The target was a DUF2218 domain-containing protein from Pseudomonas, and the sequence used may be one domain of it: MLYVSQAQISNPQAAAYLARLCQHWGRAARVLYDGRQGVVLDERSRRILRLQGECLQITLQCYDLAALDALECSVGSQLGGLLLDPKQALDWQRCARQQVA
The starting design was a minibinder of 72 residues: DEEEEREREEMLEIIRFIIRHLRRRGLSASRLRRAERLLRLARESRDDEEAFWRRFDKFLRFVSRLLKGDSQ

The predicted pose of the binder on its target:
């Protein structure tokens, strides 16, 4: 089962945030990045980022809900640390699908 | 709804982005054909959210194995 959570942030610095996040994560994970998109692949999670103008779209994928909760918190904390606003308004919306019963 | 369908279309663009990256890395023709086959399966499922995300997941697992240095 794959759980999906999505958020977005609209900010004039969105491109810089994308670059900084991908650089930061690239130290410990495989990152694909081209200035407008970033894909971070772990064994148990994925971070998919897309830049559309000043909007940074963030999609998180995990195999269980506890891991997804932790990843949402981790990404929020990383953004807060990079953005001067530790409570940058990330409104996570979950698109998770359970297996059909 | 239309927003969820739009997001699935955007994730198809992510798959295309990844395939372009793999091609520039010189992936074998057979591995590229497999990646493109997985893209096609995901695209064919875009109106079926459960199947789409399952096939998207399968694609990303395949890519993760390739980037881990699987040269065989």
């Amino acid at each position: 089962m794959l759980y999906v959570s999505q958020a977005q942030i609209s900010n004039p610095q969105a491109a810089a945030y994308l670059a900084r996040l991908c650089q930061h994560w690239g130290r410990a994970a495989r990152v694909l990045y081209d200035g407008r998109q970033g894909v971070v692949l772990d064994e148990r999670s994925r971070r998919i980022l897309r830049l559309q103008g000043e909007c940074l779209q963030i999609t998180l994928q995990c195999y269980d809900l506890a891991a997804l909760d932790a990843l949402e918190c981790s990404v929020g904390s990383q953004l807060g640390g990079l953005l001067l606003d530790p409570k940058q308004a990330l409104d996570w919306q979950r698109c998770a699908r359970q297996q059909v019963a | 709804d239309e927003e969820e369908e739009r997001e699935r279309e955007e994730m198809l663009e992510i798959i295309r982005f990844i395939i372009r990256h793999l091609r520039r890395r010189g992936l074998s023709a057979s591995r590229l054909r497999r990646a493109e086959r997985l893209l096609r399966l995901a695209r064919e499922s875009r109106d079926d959210e459960e199947a789409f995300w399952r096939r998207f997941d399968k694609f990303l697992r395949f890519v993760s194995r390739l980037l881990k240095g699987d040269s065989q």
Every structure and every ranking described here came from a computational model, and none of it was measured at the bench.

The first variant placed isoleucine in place of Arg54 and leucine in place of Ser64, both on the binder's third helix. It ranked far higher than the starting design and became the incumbent. Arg54 had made no steady contact with the target, whereas Ile54 packed against the target's Val100. Ser64 had only grazed the target's Leu41 and Asp42; Leu64 packed on both and on Glu43. Elsewhere, the binder's Leu67 came to rest on the target's Arg30, and Ser71 formed a hydrogen bond to that arginine. A likely reason for the predicted gain is that two nonpolar side chains replaced polar ones beside nonpolar target residues, though the two effects were not separated.

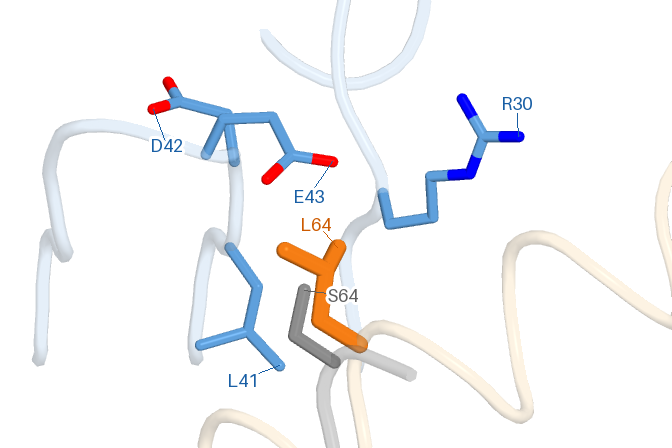
Leucine (orange) in place of the binder's Ser64 (gray), with the target's Arg30, Leu41, Asp42 and Glu43 in blue. These views use one predicted model apiece and draw its polar contacts as dashes; the text follows the consensus of the predictions, so the two can differ.

The next variant combined valine in place of Trp53, on the third helix, with aspartate in place of Ser71, in the loop at the binder's C-terminal end. It ranked far worse, and the incumbent stayed. Trp53 had packed on the target's Gln98 and hydrogen-bonded to it; Val53 made no steady contact. The hydrogen bond from Ser71 to the target's Arg30 also vanished, and Asp71 put nothing in its place. On the first helix, Glu10, Met11 and Ile14 each lost packing. Valine is smaller than tryptophan and cannot hydrogen-bond through its side chain, which probably contributed.

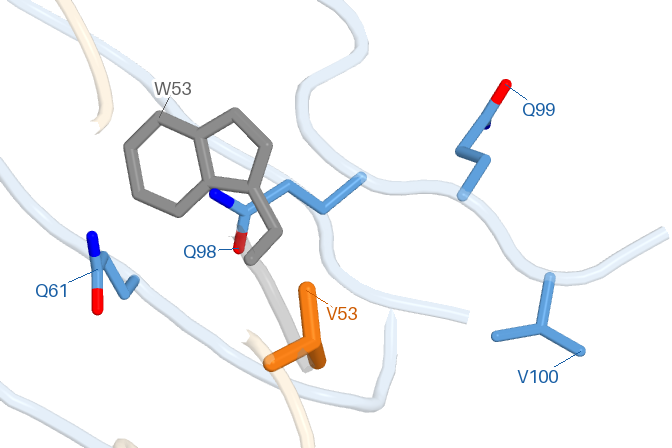
Valine in place of the binder's Trp53, with the target's Gln61, Gln98, Gln99 and Val100.

Valine in place of Ile14, on the first helix, was then joined with valine in place of Trp53. This variant was predicted to be strongly deleterious and was set aside. Ile14 had packed on the target's Val39, Ile48 and Arg50, but Val14 kept only Ile48. Val53 merely brushed the target's Leu2, Gln98 and Val100. The salt bridge between the binder's Glu10 and the target's Arg50 was lost as well. Both replacements were smaller than the originals, so lost contact area is a plausible cause.

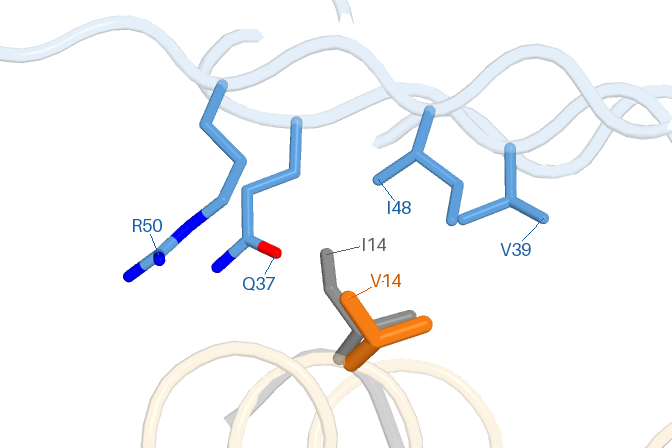
Valine in place of the binder's Ile14, with the target's Gln37, Val39, Ile48 and Arg50.

The following variant carried aspartate in place of Glu13, on the first helix, and alanine in place of Leu60, on the third. The modelled interaction became much weaker, and the incumbent was kept. Glu13 had scarcely met the target's Gln37, while Asp13 formed a salt bridge with the target's Arg50. Leu60 had packed on the target's Arg46, and Ala60 still did. The contact list therefore does not account for the size of the loss, although alanine offers a much smaller nonpolar surface than leucine.

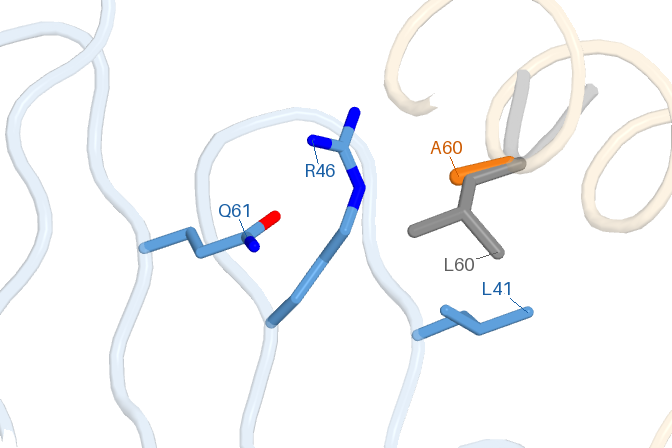
Alanine in place of the binder's Leu60, with the target's Leu41, Arg46 and Gln61.

Next came valine in place of Met11, on the first helix, with isoleucine in place of Arg61, on the third. The variant ranked far lower than the incumbent, which remained in place. In the incumbent, Met11 packed on the target's Ile48, and Arg61 hydrogen-bonded to the target's Tyr63 despite lying near the like-charged Arg46. The model did not settle on a dependable arrangement for the variant, so its new contacts cannot be read. Isoleucine's side chain cannot hydrogen-bond, which may have mattered.

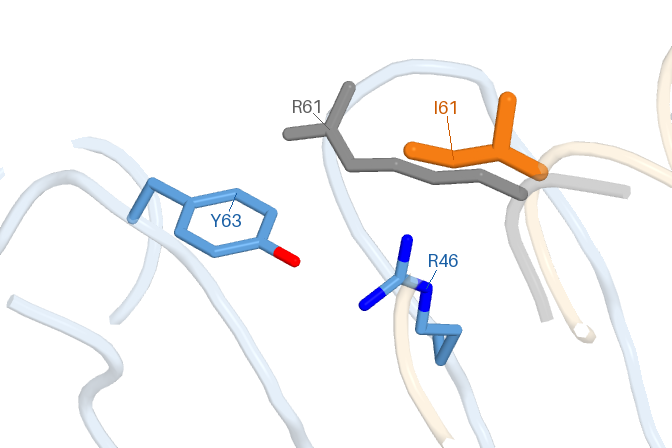
Isoleucine in place of the binder's Arg61, with the target's Arg46 and Tyr63.

Two third-helix mutations followed together: lysine in place of Trp53 and valine in place of Leu64. The result was a large predicted loss, and the incumbent was retained. Lys53 still packed on the target's Gln98 but no longer hydrogen-bonded to it. Val64 held the target's Leu41 and Asp42 yet gave up Glu43. Met11, Ile18 and Glu49 of the binder also lost contacts, with Ile48, Val39 and Gln98 of the target respectively. Lysine lacks tryptophan's broad aromatic surface and valine is smaller than leucine; either change could have contributed.

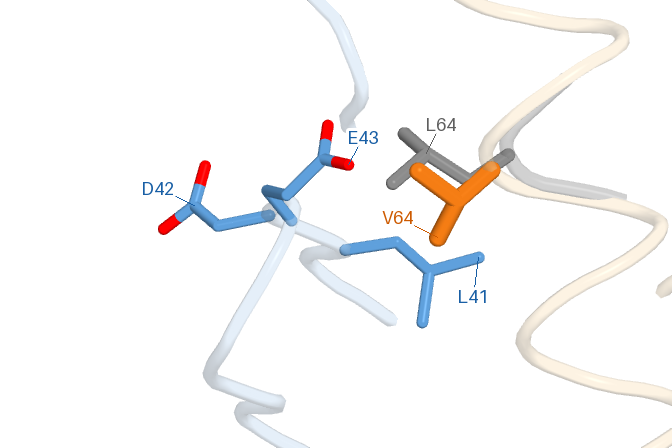
Valine in place of the binder's Leu64, with the target's Leu41, Asp42 and Glu43.

Glutamine in place of Glu10, on the first helix, was paired with histidine in place of Val63, on the third. The pair ranked far worse than the incumbent, which carried forward unchanged. Glu10 had packed on the target's Arg50 and formed a salt bridge with it; Gln10 kept the packing and gained a hydrogen bond to the target's Gln57, but the salt bridge was gone. Val63 had packed on the target's Leu41, and His63 found no steady contact. Glutamine carries no charge to pair with arginine, and histidine is more polar than valine, so both mutations plausibly hurt.

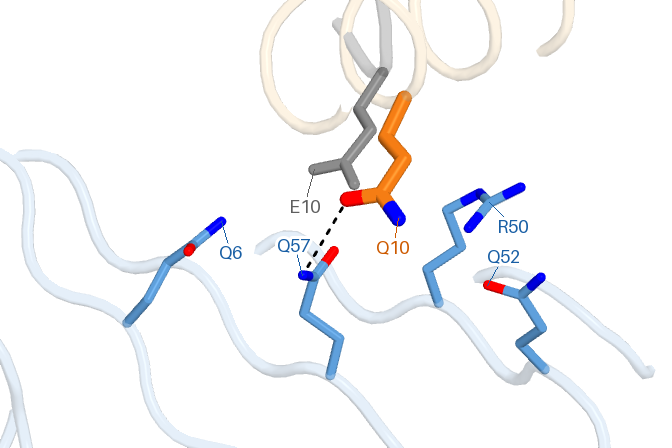
Glutamine in place of the binder's Glu10, with the target's Gln6, Arg50, Gln52 and Gln57.

Methionine in place of Ile54 and arginine in place of Leu60, both on the third helix, made up the next variant. It was predicted to be highly deleterious, leaving the incumbent as it was. Ile54 had packed on the target's Val100 and Leu60 on its Arg46. No trustworthy arrangement emerged for the variant, so the replacement contacts are unknown. One plain concern is charge: Arg60 would have faced an arginine on the target.

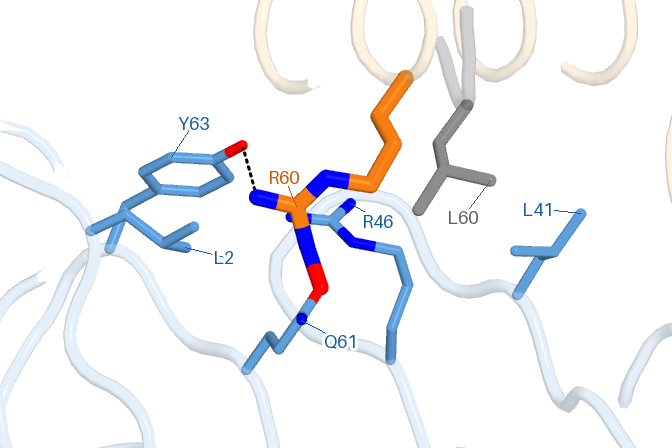
Arginine in place of the binder's Leu60, with the target's Leu2, Leu41, Arg46, Gln61 and Tyr63.

Valine in place of Ile18, on the first helix, was combined with asparagine in place of Leu64, on the third. The variant ranked lower, and the incumbent stood. Ile18 had packed on the target's Leu32 and Val39, but Val18 kept only Leu32. Asn64 gained a hydrogen bond to the target's Arg30 and still touched Leu41, while contact with Asp42 and Glu43 disappeared. The binder's Glu10 also lost its packing and salt bridge with the target's Arg50. The added hydrogen bond apparently did not repay the nonpolar contact given up.

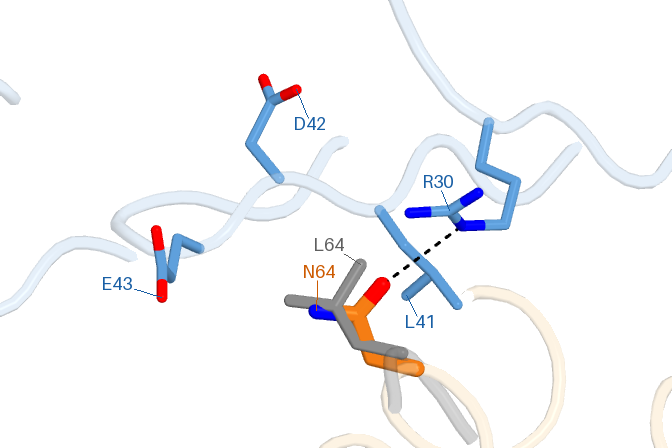
Asparagine in place of the binder's Leu64, with the target's Arg30, Leu41, Asp42 and Glu43.

The next variant had glutamine in place of His21, on the first helix, and aspartate in place of Ser71, in the C-terminal loop. It ranked higher than the incumbent and replaced it. Gln21 packed on the target's Leu32 just as His21 had. At position 71, a hydrogen bond to the target's Arg30 gave way to a salt bridge with the same residue. The binder's Arg25 also gained a hydrogen bond to the backbone of the target's Val31. Opposite charges at Asp71 and Arg30 offer a reasonable explanation, but the contribution of Gln21 was not isolated.

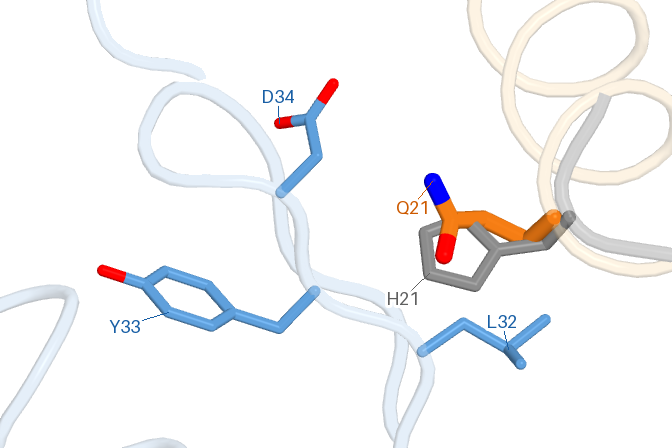
Glutamine in place of the binder's His21, with the target's Leu32, Tyr33 and Asp34.

Tryptophan in place of Phe17, on the first helix, was tried with alanine in place of Trp53, on the third. This brought a predicted loss, and the incumbent was kept. Trp17 retained all of Phe17's packing, on the target's Leu32, Tyr33, Asp34, Gln37 and Val39, and added Gly38 and a hydrogen bond to Asp34. Trp53, which in the new incumbent packed on the target's Arg97, became an alanine that hardly met Gln98. Since contacts grew at position 17, the small alanine is the likelier weakness, though this remains an inference.

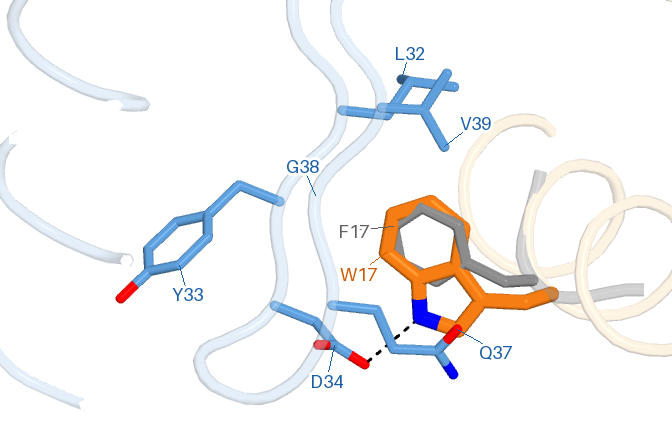
Tryptophan in place of the binder's Phe17, with the target's Leu32, Tyr33, Asp34, Gln37, Gly38 and Val39.

Glycine in place of Phe17 was then joined with phenylalanine in place of Asp57, on the third helix. The variant ranked far worse and did not displace the incumbent. Asp57 had formed a salt bridge with the target's Arg46, hydrogen-bonded to Tyr63, and packed on Tyr63 and Val100. The model gave no reliable placement of the variant against the target. Still, glycine has no side chain with which to replace the phenyl ring, and phenylalanine has no charge to offer Arg46.

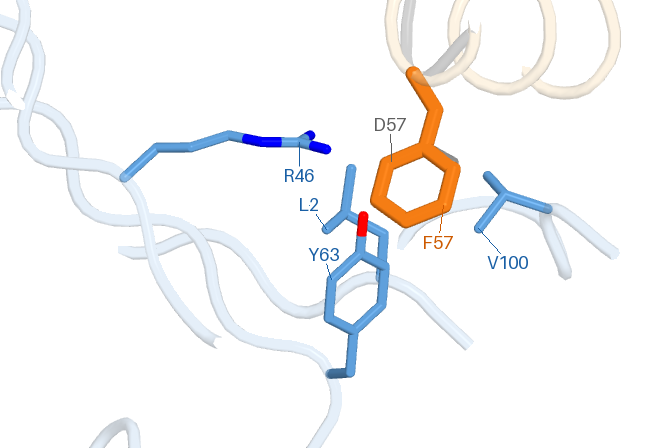
Phenylalanine in place of the binder's Asp57, with the variant laid onto the earlier design's pose, and the target's Leu2, Arg46, Tyr63 and Val100.

Asparagine in place of Gln21 came with glutamate in place of Leu67, on the third helix. The modelled interaction grew far weaker, and the incumbent held. Asn21 still packed on the target's Leu32. Leu67 had packed on the target's Arg30 and Leu32; Glu67 kept Arg30, adding a salt bridge to it, but lost Leu32. A charged side chain suits a nonpolar leucine poorly, which may be part of the reason, since the new salt bridge did not rescue the variant.

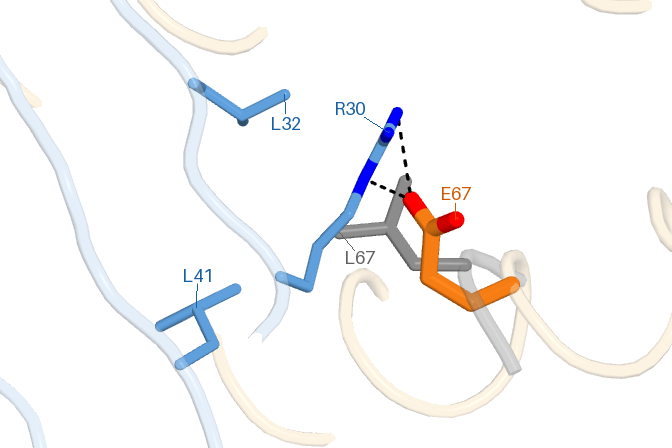
Glutamate in place of the binder's Leu67, with the target's Arg30, Leu32 and Leu41.

Tyrosine was next placed at two third-helix positions, in place of Phe56 and in place of Leu64. The variant was predicted to be neutral, so the incumbent remained. Phe56 had only skimmed the target's Arg46, Ile48 and Gln61, while Tyr56 packed on Gln61 and hydrogen-bonded to it. Tyr64 kept the target's Leu41, Asp42 and Glu43 and added Arg30. Against this, the binder's Arg61 lost its hydrogen bond to the target's Tyr63, and Lys68 its salt bridge with Glu43. These gains and losses may have offset one another.

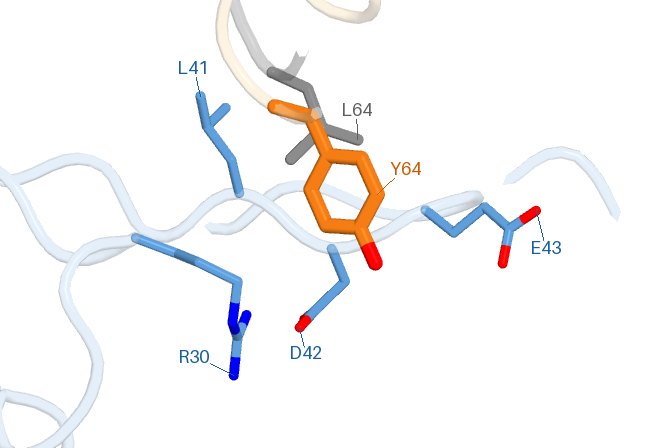
Tyrosine in place of the binder's Leu64, with the target's Arg30, Leu41, Asp42 and Glu43.

Another third-helix pair put glutamine in place of Phe56 and tyrosine in place of Leu60. It ranked about level with the incumbent, which was not replaced. Gln56 hydrogen-bonded to the target's Gln61, and Tyr60 packed on the target's Leu41 and Ile48 as well as Arg46. More contact thus brought no clear predicted benefit, and the contacts do not show why.

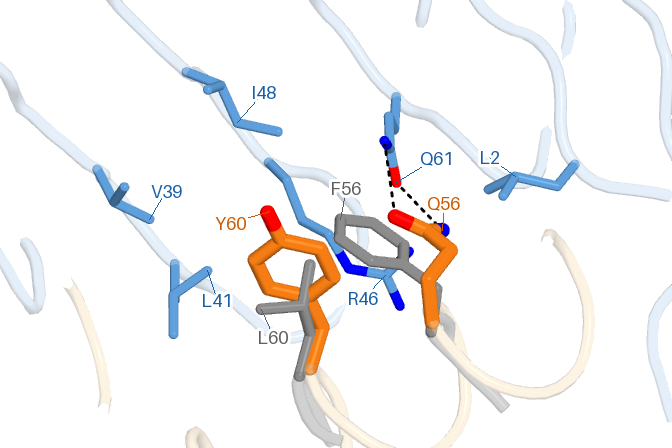
Tyrosine in place of the binder's Leu60 and glutamine in place of its Phe56, with the target's Leu2, Val39, Leu41, Arg46, Ile48 and Gln61.

Serine in place of Phe17 and asparagine in place of Arg25, both on the first helix, formed the next variant. It ranked far lower, and the incumbent continued. Ser17 hydrogen-bonded to the target's Asp34 and Gln37 but lost Phe17's packing, and Asn25 lost Arg25's hydrogen bond to the backbone of the target's Val31. A small polar side chain could not supply the nonpolar surface of phenylalanine, a probable cause of at least part of the loss.

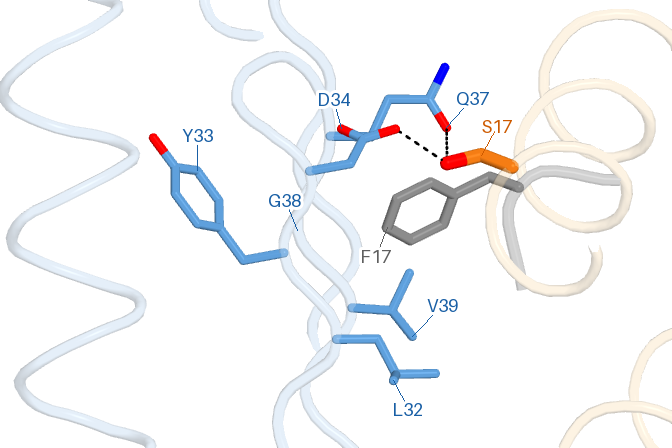
Serine in place of the binder's Phe17, with the target's Leu32, Tyr33, Asp34, Gln37, Gly38 and Val39.

Isoleucine in place of Leu27, in a loop, accompanied threonine in place of Glu50, on the third helix. The variant was predicted to be neutral, and the incumbent was left alone. Neither residue at position 27 made steady contact with the target, and Glu50 had only grazed Gln98, a touch that Thr50 lost. With so little interface involved, a flat result was unsurprising.

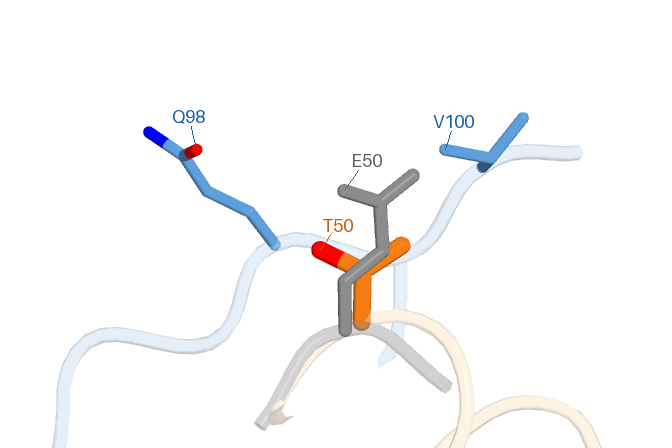
Threonine in place of the binder's Glu50, with the target's Gln98 and Val100.

Glutamine in place of Glu7, on the first helix, was combined with tyrosine in place of Lys68, on the third. The variant ranked better and became the new incumbent. Glu7 had formed a salt bridge with the target's Arg97; Gln7 packed on Cys95 instead. Lys68 had formed a salt bridge with the target's Glu43, whereas Tyr68 packed on Arg30 and hydrogen-bonded to the backbone of Arg30 and Leu41. Tyrosine can both pack and hydrogen-bond, which may explain how the variant improved despite losing two salt bridges.

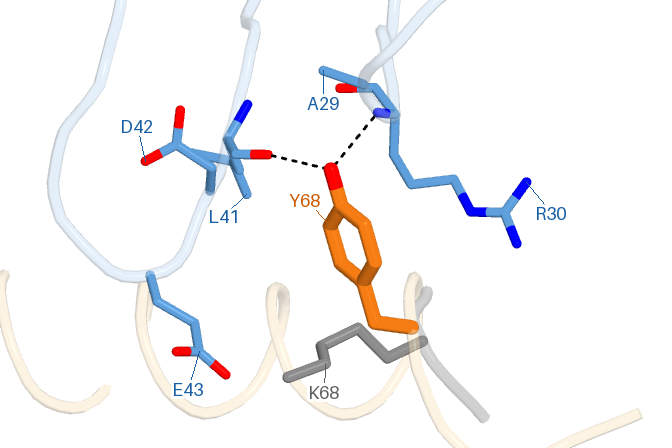
Tyrosine in place of the binder's Lys68, with the target's Ala29, Arg30, Leu41, Asp42 and Glu43.

Methionine in place of Ile18, on the first helix, was paired with isoleucine in place of Leu60, on the third. The variant ranked worse, and the incumbent was retained. Met18 packed on the target's Leu32 and Val39 as before, and Ile60 added Leu41 to Arg46. New polar contacts to the target's Arg97 came from the binder's Glu4, Gln7 and Glu49, but Glu49 and Trp53 let go of Gln98 and Glu10 lost its packing on Arg50. The mutated positions themselves do not explain the loss.

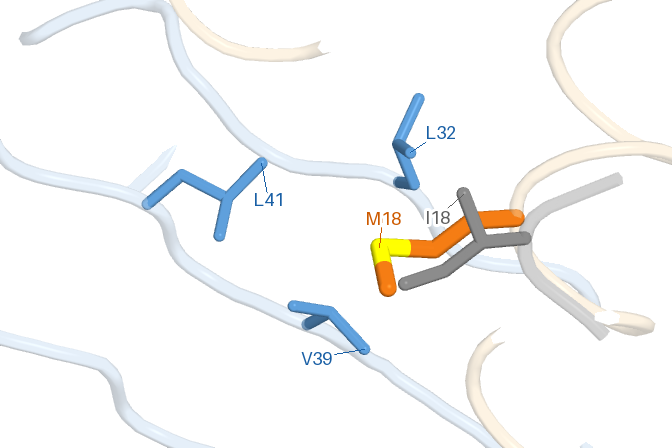
Methionine in place of the binder's Ile18, with the target's Leu32, Val39 and Leu41.

The best design overall was therefore the variant with Gln7 and Tyr68, which also carried Gln21, Ile54, Leu64 and Asp71 from the earlier gains: DEEEERQREEMLEIIRFIIRQLRRRGLSASRLRRAERLLRLARESRDDEEAFWIRFDKFLRFVLRLLYGDDQ
It ranked far better than the starting design, and the model was confident in its predicted interface.

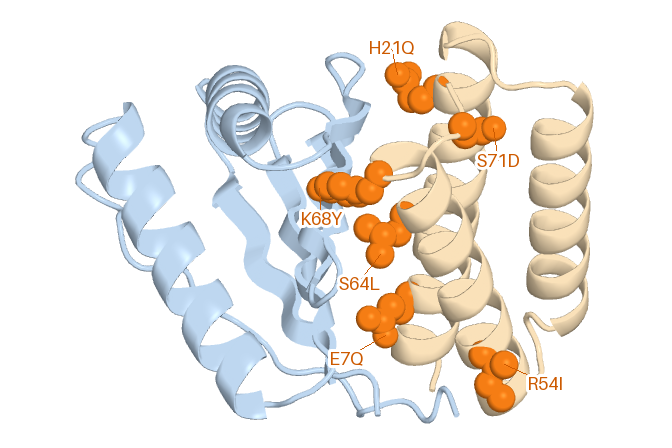
The whole final complex, with the target in pale blue, the binder in pale orange, and the side chains that differ from the start as orange spheres.

Taken together, the predictions favored a binder that presented a nonpolar face from its first and third helices, edged with well-placed polar groups. Because every variant changed two residues at once, these lessons are tendencies rather than proofs for single positions. On the first helix, Phe17 belonged against the target's Leu32, Tyr33 and Val39: glycine and serine there accompanied large losses, while tryptophan kept the contacts but was tested only beside a weakened position 53. Ile14 and Ile18 also appeared best left as they were, even against similar nonpolar residues. On the third helix, position 53 favored tryptophan near the target's Gln98, since valine, lysine and alanine all accompanied losses. Position 64 favored leucine against the target's Leu41, tolerated tyrosine, and fared worse with valine or asparagine. Position 60 favored leucine or tyrosine over alanine, arginine or isoleucine. Leu67 and Val63 likewise seemed to call for nonpolar side chains.

Charge was worth placing where the target offered a partner. Glu10 faced the target's Arg50 and Asp57 its Arg46, and variants lacking either acid ranked far lower. Asp71 was less certain, appearing in one losing pair and one winning pair. Tyrosine at position 68 suited the target's Arg30 and the nearby backbone. What the predictions advised against was shrinking the large nonpolar side chains, putting polar groups in their place for the sake of one new hydrogen bond or salt bridge, or setting a positive charge against the target's arginines without a compensating contact.